The surface this binder covers runs along a target helix, where nonpolar side chains lie among charged ones, and extends across a neighboring loop onto nearby helices. It belongs to an HTH cro/C1-type domain-containing protein from Chloroflexota, and the binder is an 82-residue miniprotein.

Target sequence: MDPSRQTTQEPVGKRIARLRAEHGWTQQALSQRLAVSRVAISHIEMDLIIPSERTVTLLAGVFKITPHELVDGTTYPLAKAEKLPLTTCSYTSFEVELALLENDLGWLETLENTVDWDEHAGRVKERWQDRLRRWSENDLDPAERELLHQALHKLQSTCAQRVIR

Starting binder: SVSEIAILLILVGYRRYFPDEEPSEELIQDILEFLQYIQIESGKDLSLDSIYEEAKDFFVNKMKISEETAEELIKFGKKVIE

Computed backbone of the complex, before any changes:
């Protein structure tokens, strides 16, 4: 055995940074998918903090791998790794937000013949135009980009359906 | 899927209770963890009634909604799903 090759474990933060880069995401883009701050992502990637089991499980879901695939062979503490679940949820924060948008648009459609429609439509449109525009500035993968384009189209068509009251 | 049912229940109820507010980053993270919990526990035997009960507990524990109101939110969500 070559002594210079013994037991070198990859820092878990370095692996997280590599996986993020392989998805084409900035730290900001990843932080938005986890609903955490970019600073928190930076600190995790620099190994300044050890991510909780909760955060590891969410990261694995965002990367579409198992929690063990994320941490095996890294410096992540074994005691924490043993608490990780075998599987993870496929949803991201972007997908949660799109589900909420769909709900808002469905609600707005139920108000189509009320006197308050213009006010509600304006609030919904302003709320979601800003949030979706911010997502469009992130490094979305092809499936997310298609979802974003569909969401923007539906937002505009739904909020523009009123003619004259 | 069980995750699709779970997210719909949470978001329909959230917007029913908070019509003009955006969920905080903490709540979105709690929603993701809830969906992970449902995914992990879903196995072959997780019933729809169990999902309803878990969503009610989420309203009470994570959104601090009274149990009576949480039950009303679940009844409303069932109508949307069905």
């Amino acid at each position: 055995m070559d002594p210079s090759r013994q037991t070198t474990q990859e820092p878990v933060g370095k692996r997280i940074a590599r996986l993020r880069a392989e998805h084409g995401w900035t730290q900001q883009a990843l932080s938005q998918r986890l609903a955490v701050s970019r600073v928190a992502i930076s600190h995790i990637e620099m190994d300044l903090i050890i991510p909780s089991e909760r955060t590891v499980t969410l990261l694995a879901g965002v990367f579409k791998i198992t929690p063990h695939e994320l941490v095996d062979g890294t410096t992540y503490p074994l005691a924490k790794a043993e608490k990780l679940p075998l599987t993870t949820c496929s949803y991201t924060s972007f997908e949660v937000e799109l589900a909420l948008l769909e709900n808002d648009l469905g609600w707005l459609e139920t108000l189509e013949n009320t006197v308050d429609w213009d006010e509600h439509a304006g609030r919904v449109k302003e709320r979601w135009q800003d949030r979706l525009r911010r997502w469009s500035e992130n490094d979305l993968d092809p499936a997310e980009r298609e979802l974003l384009h569909q969401a923007l189209h539906k937002l505009q068509s739904t909020c523009a359906q009123r003619v004259i009251r | 899927s069980v995750s699709e049912i779970a997210i719909l229940l949470i978001l329909v109820g959230y917007r029913r209770y908070f019509p003009d507010e955006e969920p905080s980053e903490e709540l979105i993270q709690d929603i993701l963890e809830f969906l992970q919990y449902i995914q992990i526990e879903s196995g072959k035997d997780l019933s729809l009634d169990s999902i309803y009960e878990e969503a009610k507990d989420f309203f009470v524990n994570k959104m601090k909604i009274s149990e009576e109101t949480a039950e009303e939110l679940i009844k409303f969500g069932k109508k949307v799903i069905e």

All structures here are computed, and each mutation's effect is inferred from those predictions rather than measured.

At the start, binder helix 1 lays I7 and L11 across target Y91, V96, A99 and L100, while binder R15 forms a salt bridge with target D104. Helix 2 runs alongside and reaches target L58, T88 and C89. Each mutant is compared with the reference, the best design so far.

The first mutant, I40W, is predicted to be harmless. In helix 2, isoleucine only grazes target P85, whereas tryptophan rests against it. The fuller contact brings no evident benefit, so the starting design remains the reference.

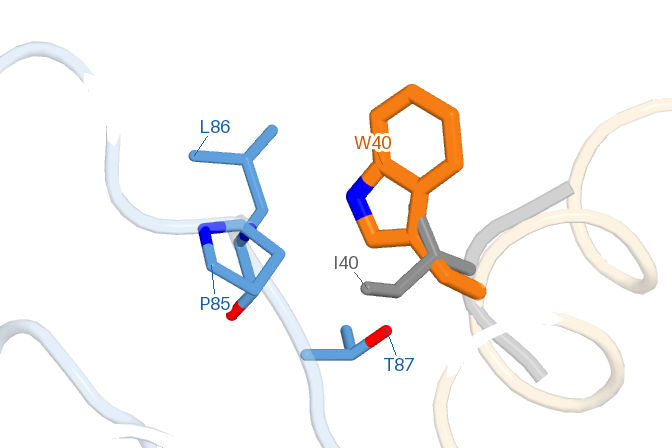
I40W beside target P85, L86 and T87, with the old side chain gray, the new one orange and target residues blue. The close-ups each come from a single predicted structure, whose polar contacts are dashed; the text follows the consensus of the predictions, so the two can differ.

E4R+E22D is predicted to bind better and becomes the reference. Position 4, in helix 1, only brushes target Y91 with either side chain. In the binder's loop, the shorter D22 keeps the salt bridge to target R131 and adds one to target R127, which also gains a hydrogen bond with the backbone of binder P19. This suggests a better fit against the arginines, although neither mutation is tested alone.

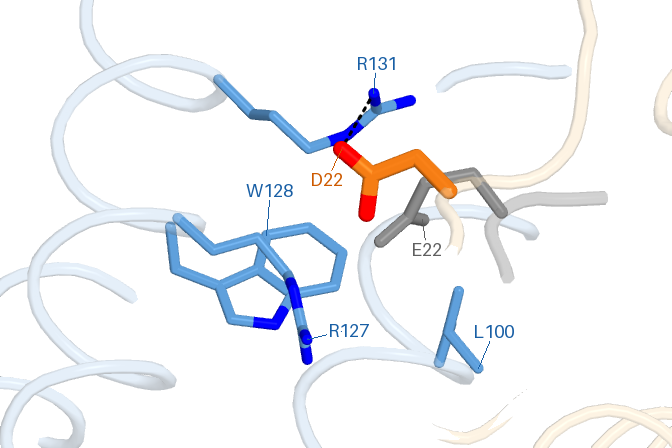
E22D with target L100, R127, W128 and R131.

With P19E, predicted binding is reduced. The loop loses its backbone hydrogen bond to target R127, and glutamate finds no lasting partner. Proline restricts backbone rotation, so it may hold this loop in a useful shape.

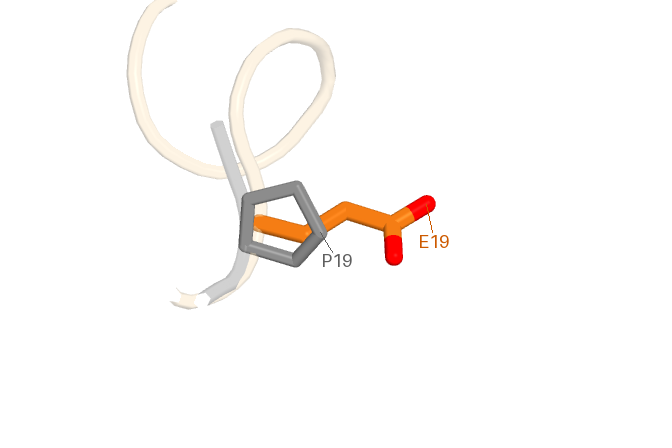
P19E, with no target residue near enough to draw.

L11V is predicted to be advantageous and is carried forward. Both side chains meet target A99 and L100, but the smaller valine may let helix 1 settle more comfortably. Consistent with that, binder R4 gains a salt bridge to target E102 and binder R15 reaches target N103, though binder D22 lets go of target R127.

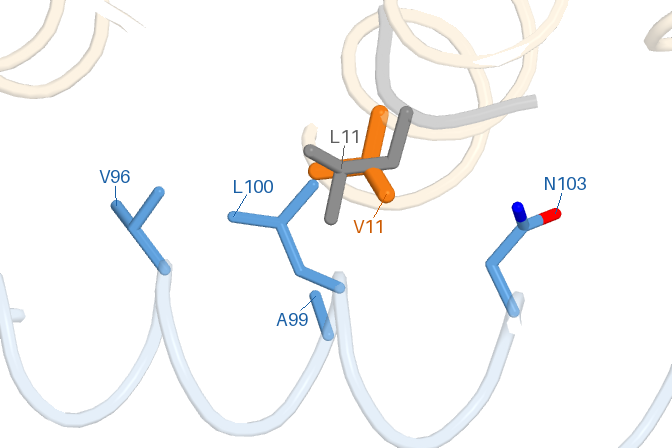
L11V facing target V96, A99, L100 and N103.

L32W is predicted to bind worse. This helix 2 leucine sits against target L58, Y91 and T92; tryptophan reaches further, to target L34 and V62, and hydrogen bonds to the Y91 backbone. Meanwhile, helix 1 loses its new contacts with target E102 and N103, so extra bulk under one helix may unsettle the other.

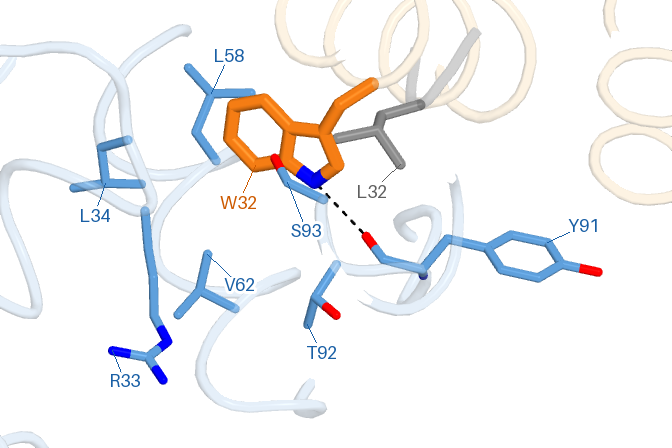
L32W among target L34, L58, V62, Y91 and T92.

Predicted binding is improved by Q39K, which joins the reference. Lysine lies against target C89, as glutamine does. Elsewhere on helix 2, Q29 gains contact with target A35, Q36 picks up target L58, and L32 trades target L58 for L34. These small rearrangements do not clearly explain the gain.

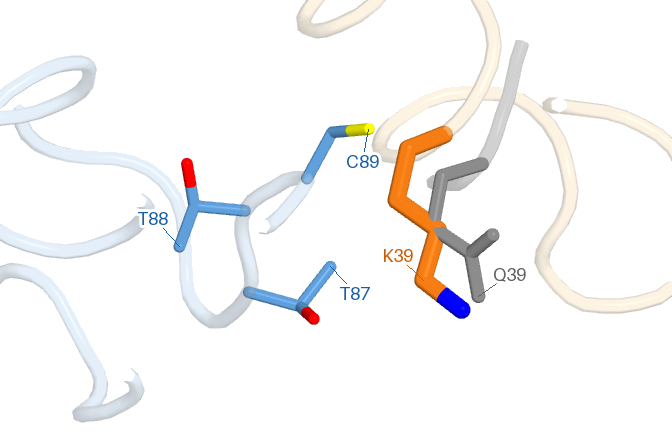
Q39K next to target T87, T88 and C89.

I7T+V11I is predicted to be very damaging. Binder I7 spans target Y91, E95, V96 and A99, but the smaller, polar threonine only skims Y91 and A99. Isoleucine at binder position 11 keeps valine's partners and adds target N103. Lost nonpolar contact, crowding or both could be responsible.

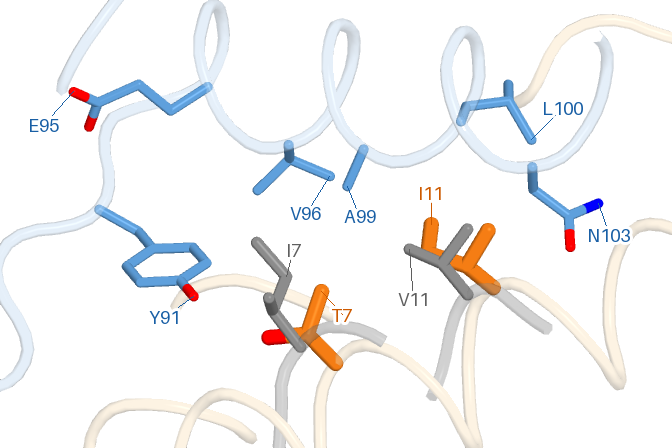
I7T+V11I with target Y91, E95, V96, A99, L100 and N103.

Q36F is predicted to be harmful. From helix 2, glutamine touches target T57, L58, T88 and C89 and hydrogen bonds to the C89 backbone. Phenylalanine reaches target P85 but gives up L58 and C89. Its ring cannot replace the hydrogen bond, which probably matters here.

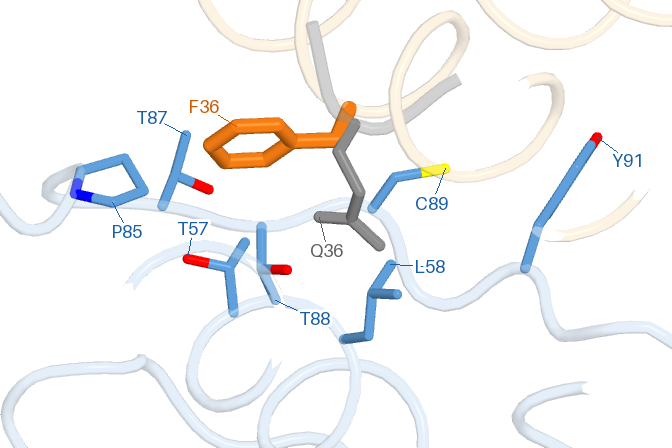
Q36F near target T57, L58, P85, T88 and C89.

I7L leaves predicted binding essentially unchanged. Leucine loses target E95 but still covers Y91, V96 and A99, suggesting that a nonpolar side chain of this size is sufficient. The reference keeps isoleucine.

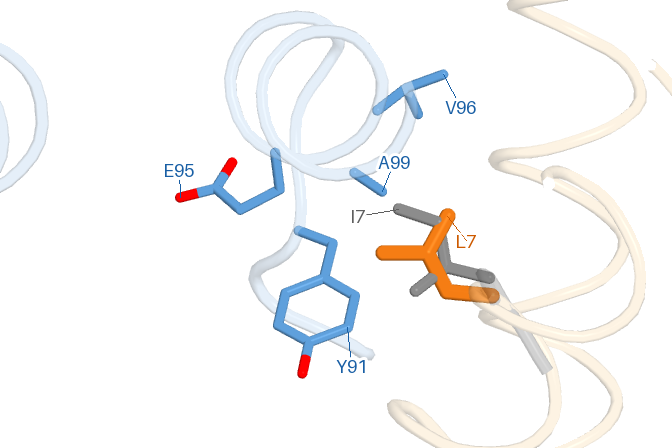
I7L against target Y91, E95, V96 and A99.

V11K+E33W is predicted to bind far worse. Lysine leaves target A99 and L100 and scarcely reaches N103, while in helix 2 tryptophan leans on target R54 and L58 without glutamate's salt bridge to R54. The binder also shifts on the target. Placing a charge at a nonpolar site and removing a charge pair are both plausible costs, and this mutant cannot separate them.

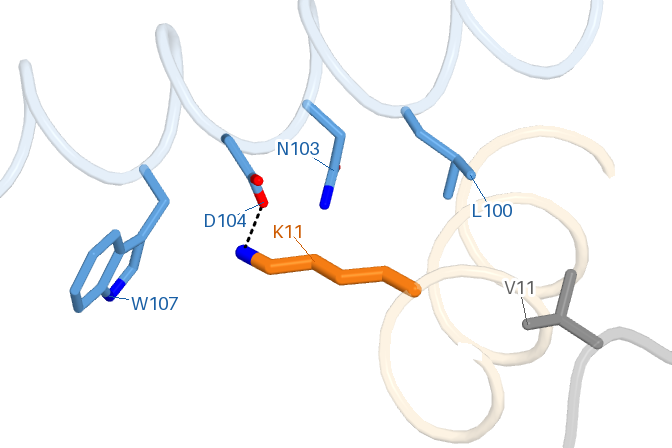
V11K with target L100, N103, D104 and W107, the old binder superimposed on the new pose.

V11M reduces predicted binding. Methionine retains target A99 and L100 and extends to N103, yet its helix 1 neighbors S3, I7 and R15 lose contact with target Y91, E95 and N103, respectively. Since valine also outperforms leucine, the site appears to prefer a compact side chain.

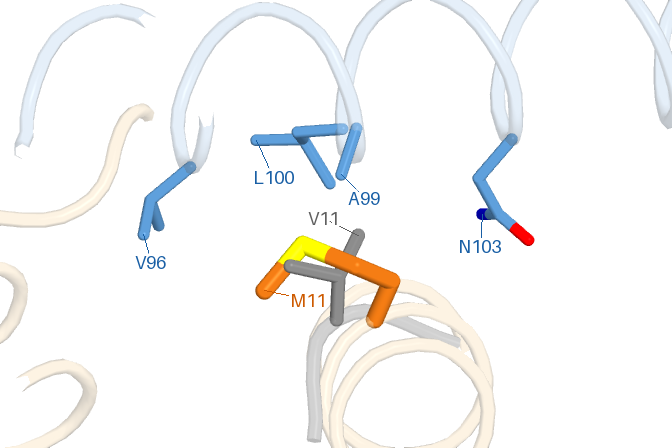
V11M beside target V96, A99, L100 and N103.

L8M+P19Y is predicted to be strongly harmful. In helix 1, position 8 exchanges a faint contact with target E102 for one with A99, and tyrosine in the loop loses proline's light touch on target R127. Binder I7 and R15 lose contacts too. Both mutants lacking P19 fare poorly, which fits a role in shaping the loop, but L8M may contribute here.

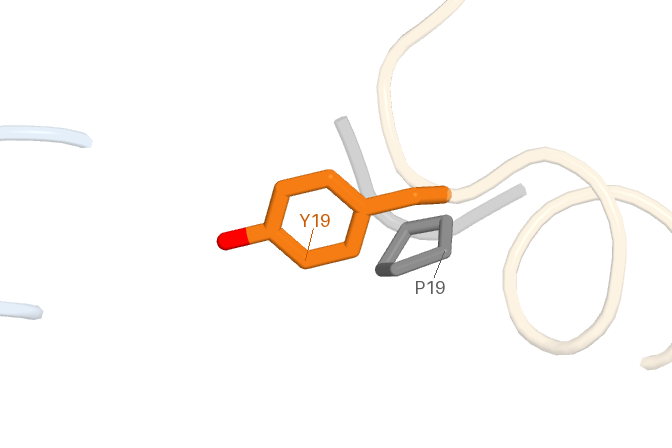
P19Y, with no target residue within drawing distance.

Predicted binding is sharply reduced by R15L. The helix 1 arginine lies along target L100 and N103 and pairs with D104, despite the like charges of target R127 and R131 nearby. With leucine, the binder cannot be placed reliably, so its new contacts are unknown. Loss of the salt bridge is a reasonable explanation.

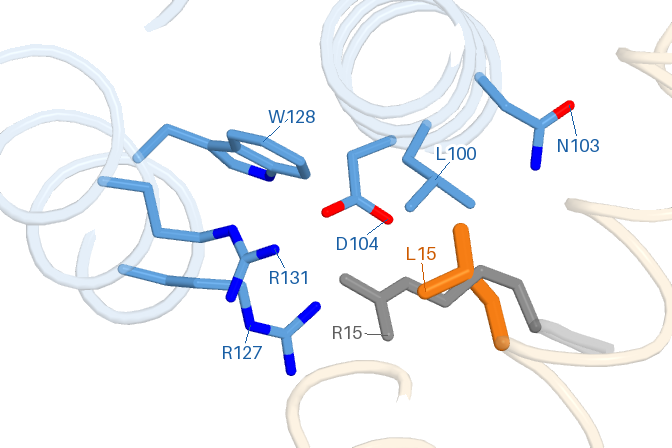
R15L with target L100, N103, D104, R127 and R131.

E25D is predicted to be tolerated. In helix 2, aspartate sits against target A35, which glutamate hardly reaches, and binder Q36 switches its hydrogen bond from the backbone of target C89 to that of T57. These changes seem to balance, and the reference stands.

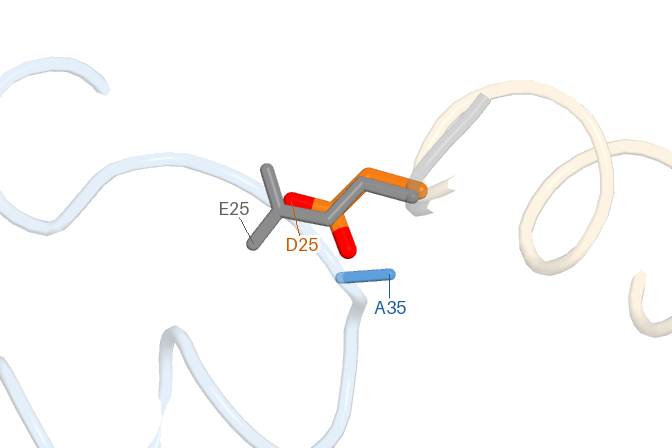
E25D next to target A35.

D30P is predicted to bind much worse. Aspartate makes only glancing contact with target R54, and proline has no steady partner, so little is lost directly. However, proline lacks the amide hydrogen that helical hydrogen bonding needs and probably distorts helix 2. Contacts lost by binder S3, I7 and R15 suggest that the disturbance spreads to helix 1.

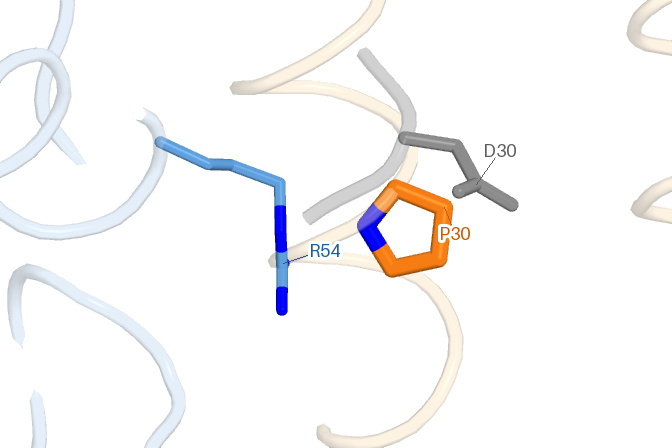
D30P near target R54.

With L8I, predicted binding is about the same. Leucine's marginal contact with target E102 disappears, as does the salt bridge from binder R4 to that residue, which suggests that neither is essential. The mutation is not kept.

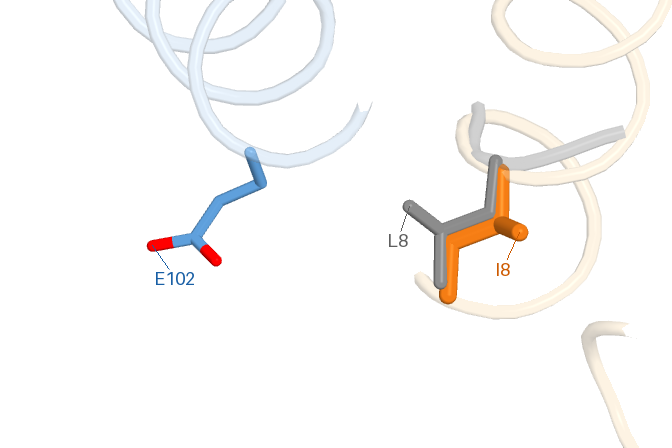
L8I beside target E102.

The best design overall carries E4R+L11V+E22D+Q39K. Its interface is modelled with confidence, and it is predicted to bind far better than the start.

Final binder: SVSRIAILLIVVGYRRYFPDEDPSEELIQDILEFLQYIKIESGKDLSLDSIYEEAKDFFVNKMKISEETAEELIKFGKKVIE

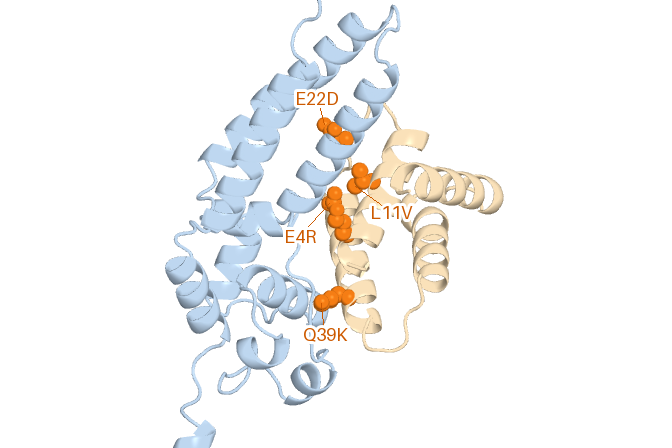
The final complex, with the target pale blue, the binder pale orange and side chains that differ from the start as orange spheres.

Against this target, the predictions favor a helix 1 fitted closely to the nonpolar strip of target Y91, V96, A99 and L100. That means isoleucine or leucine at binder position 7, a compact valine at 11, and arginine at 15 to pair with target D104. In the binder's loop they favor proline at 19 and an acidic residue at 22 facing target R131, although aspartate's advantage is seen only together with E4R.

On helix 2, they favor leucine over tryptophan at 32, a glutamine at 36 that can hydrogen bond to the target backbone, and lysine at 39. Binder E33 pairs with target R54, but its contribution is not isolated. Binder positions 8, 25 and 40 each tolerate the single substitution tried. The predictions argue against long side chains at 11, aromatic bulk at 32 or 36, and proline within helix 2; with less certainty, they also disfavor polar or charged residues at 7 and 11.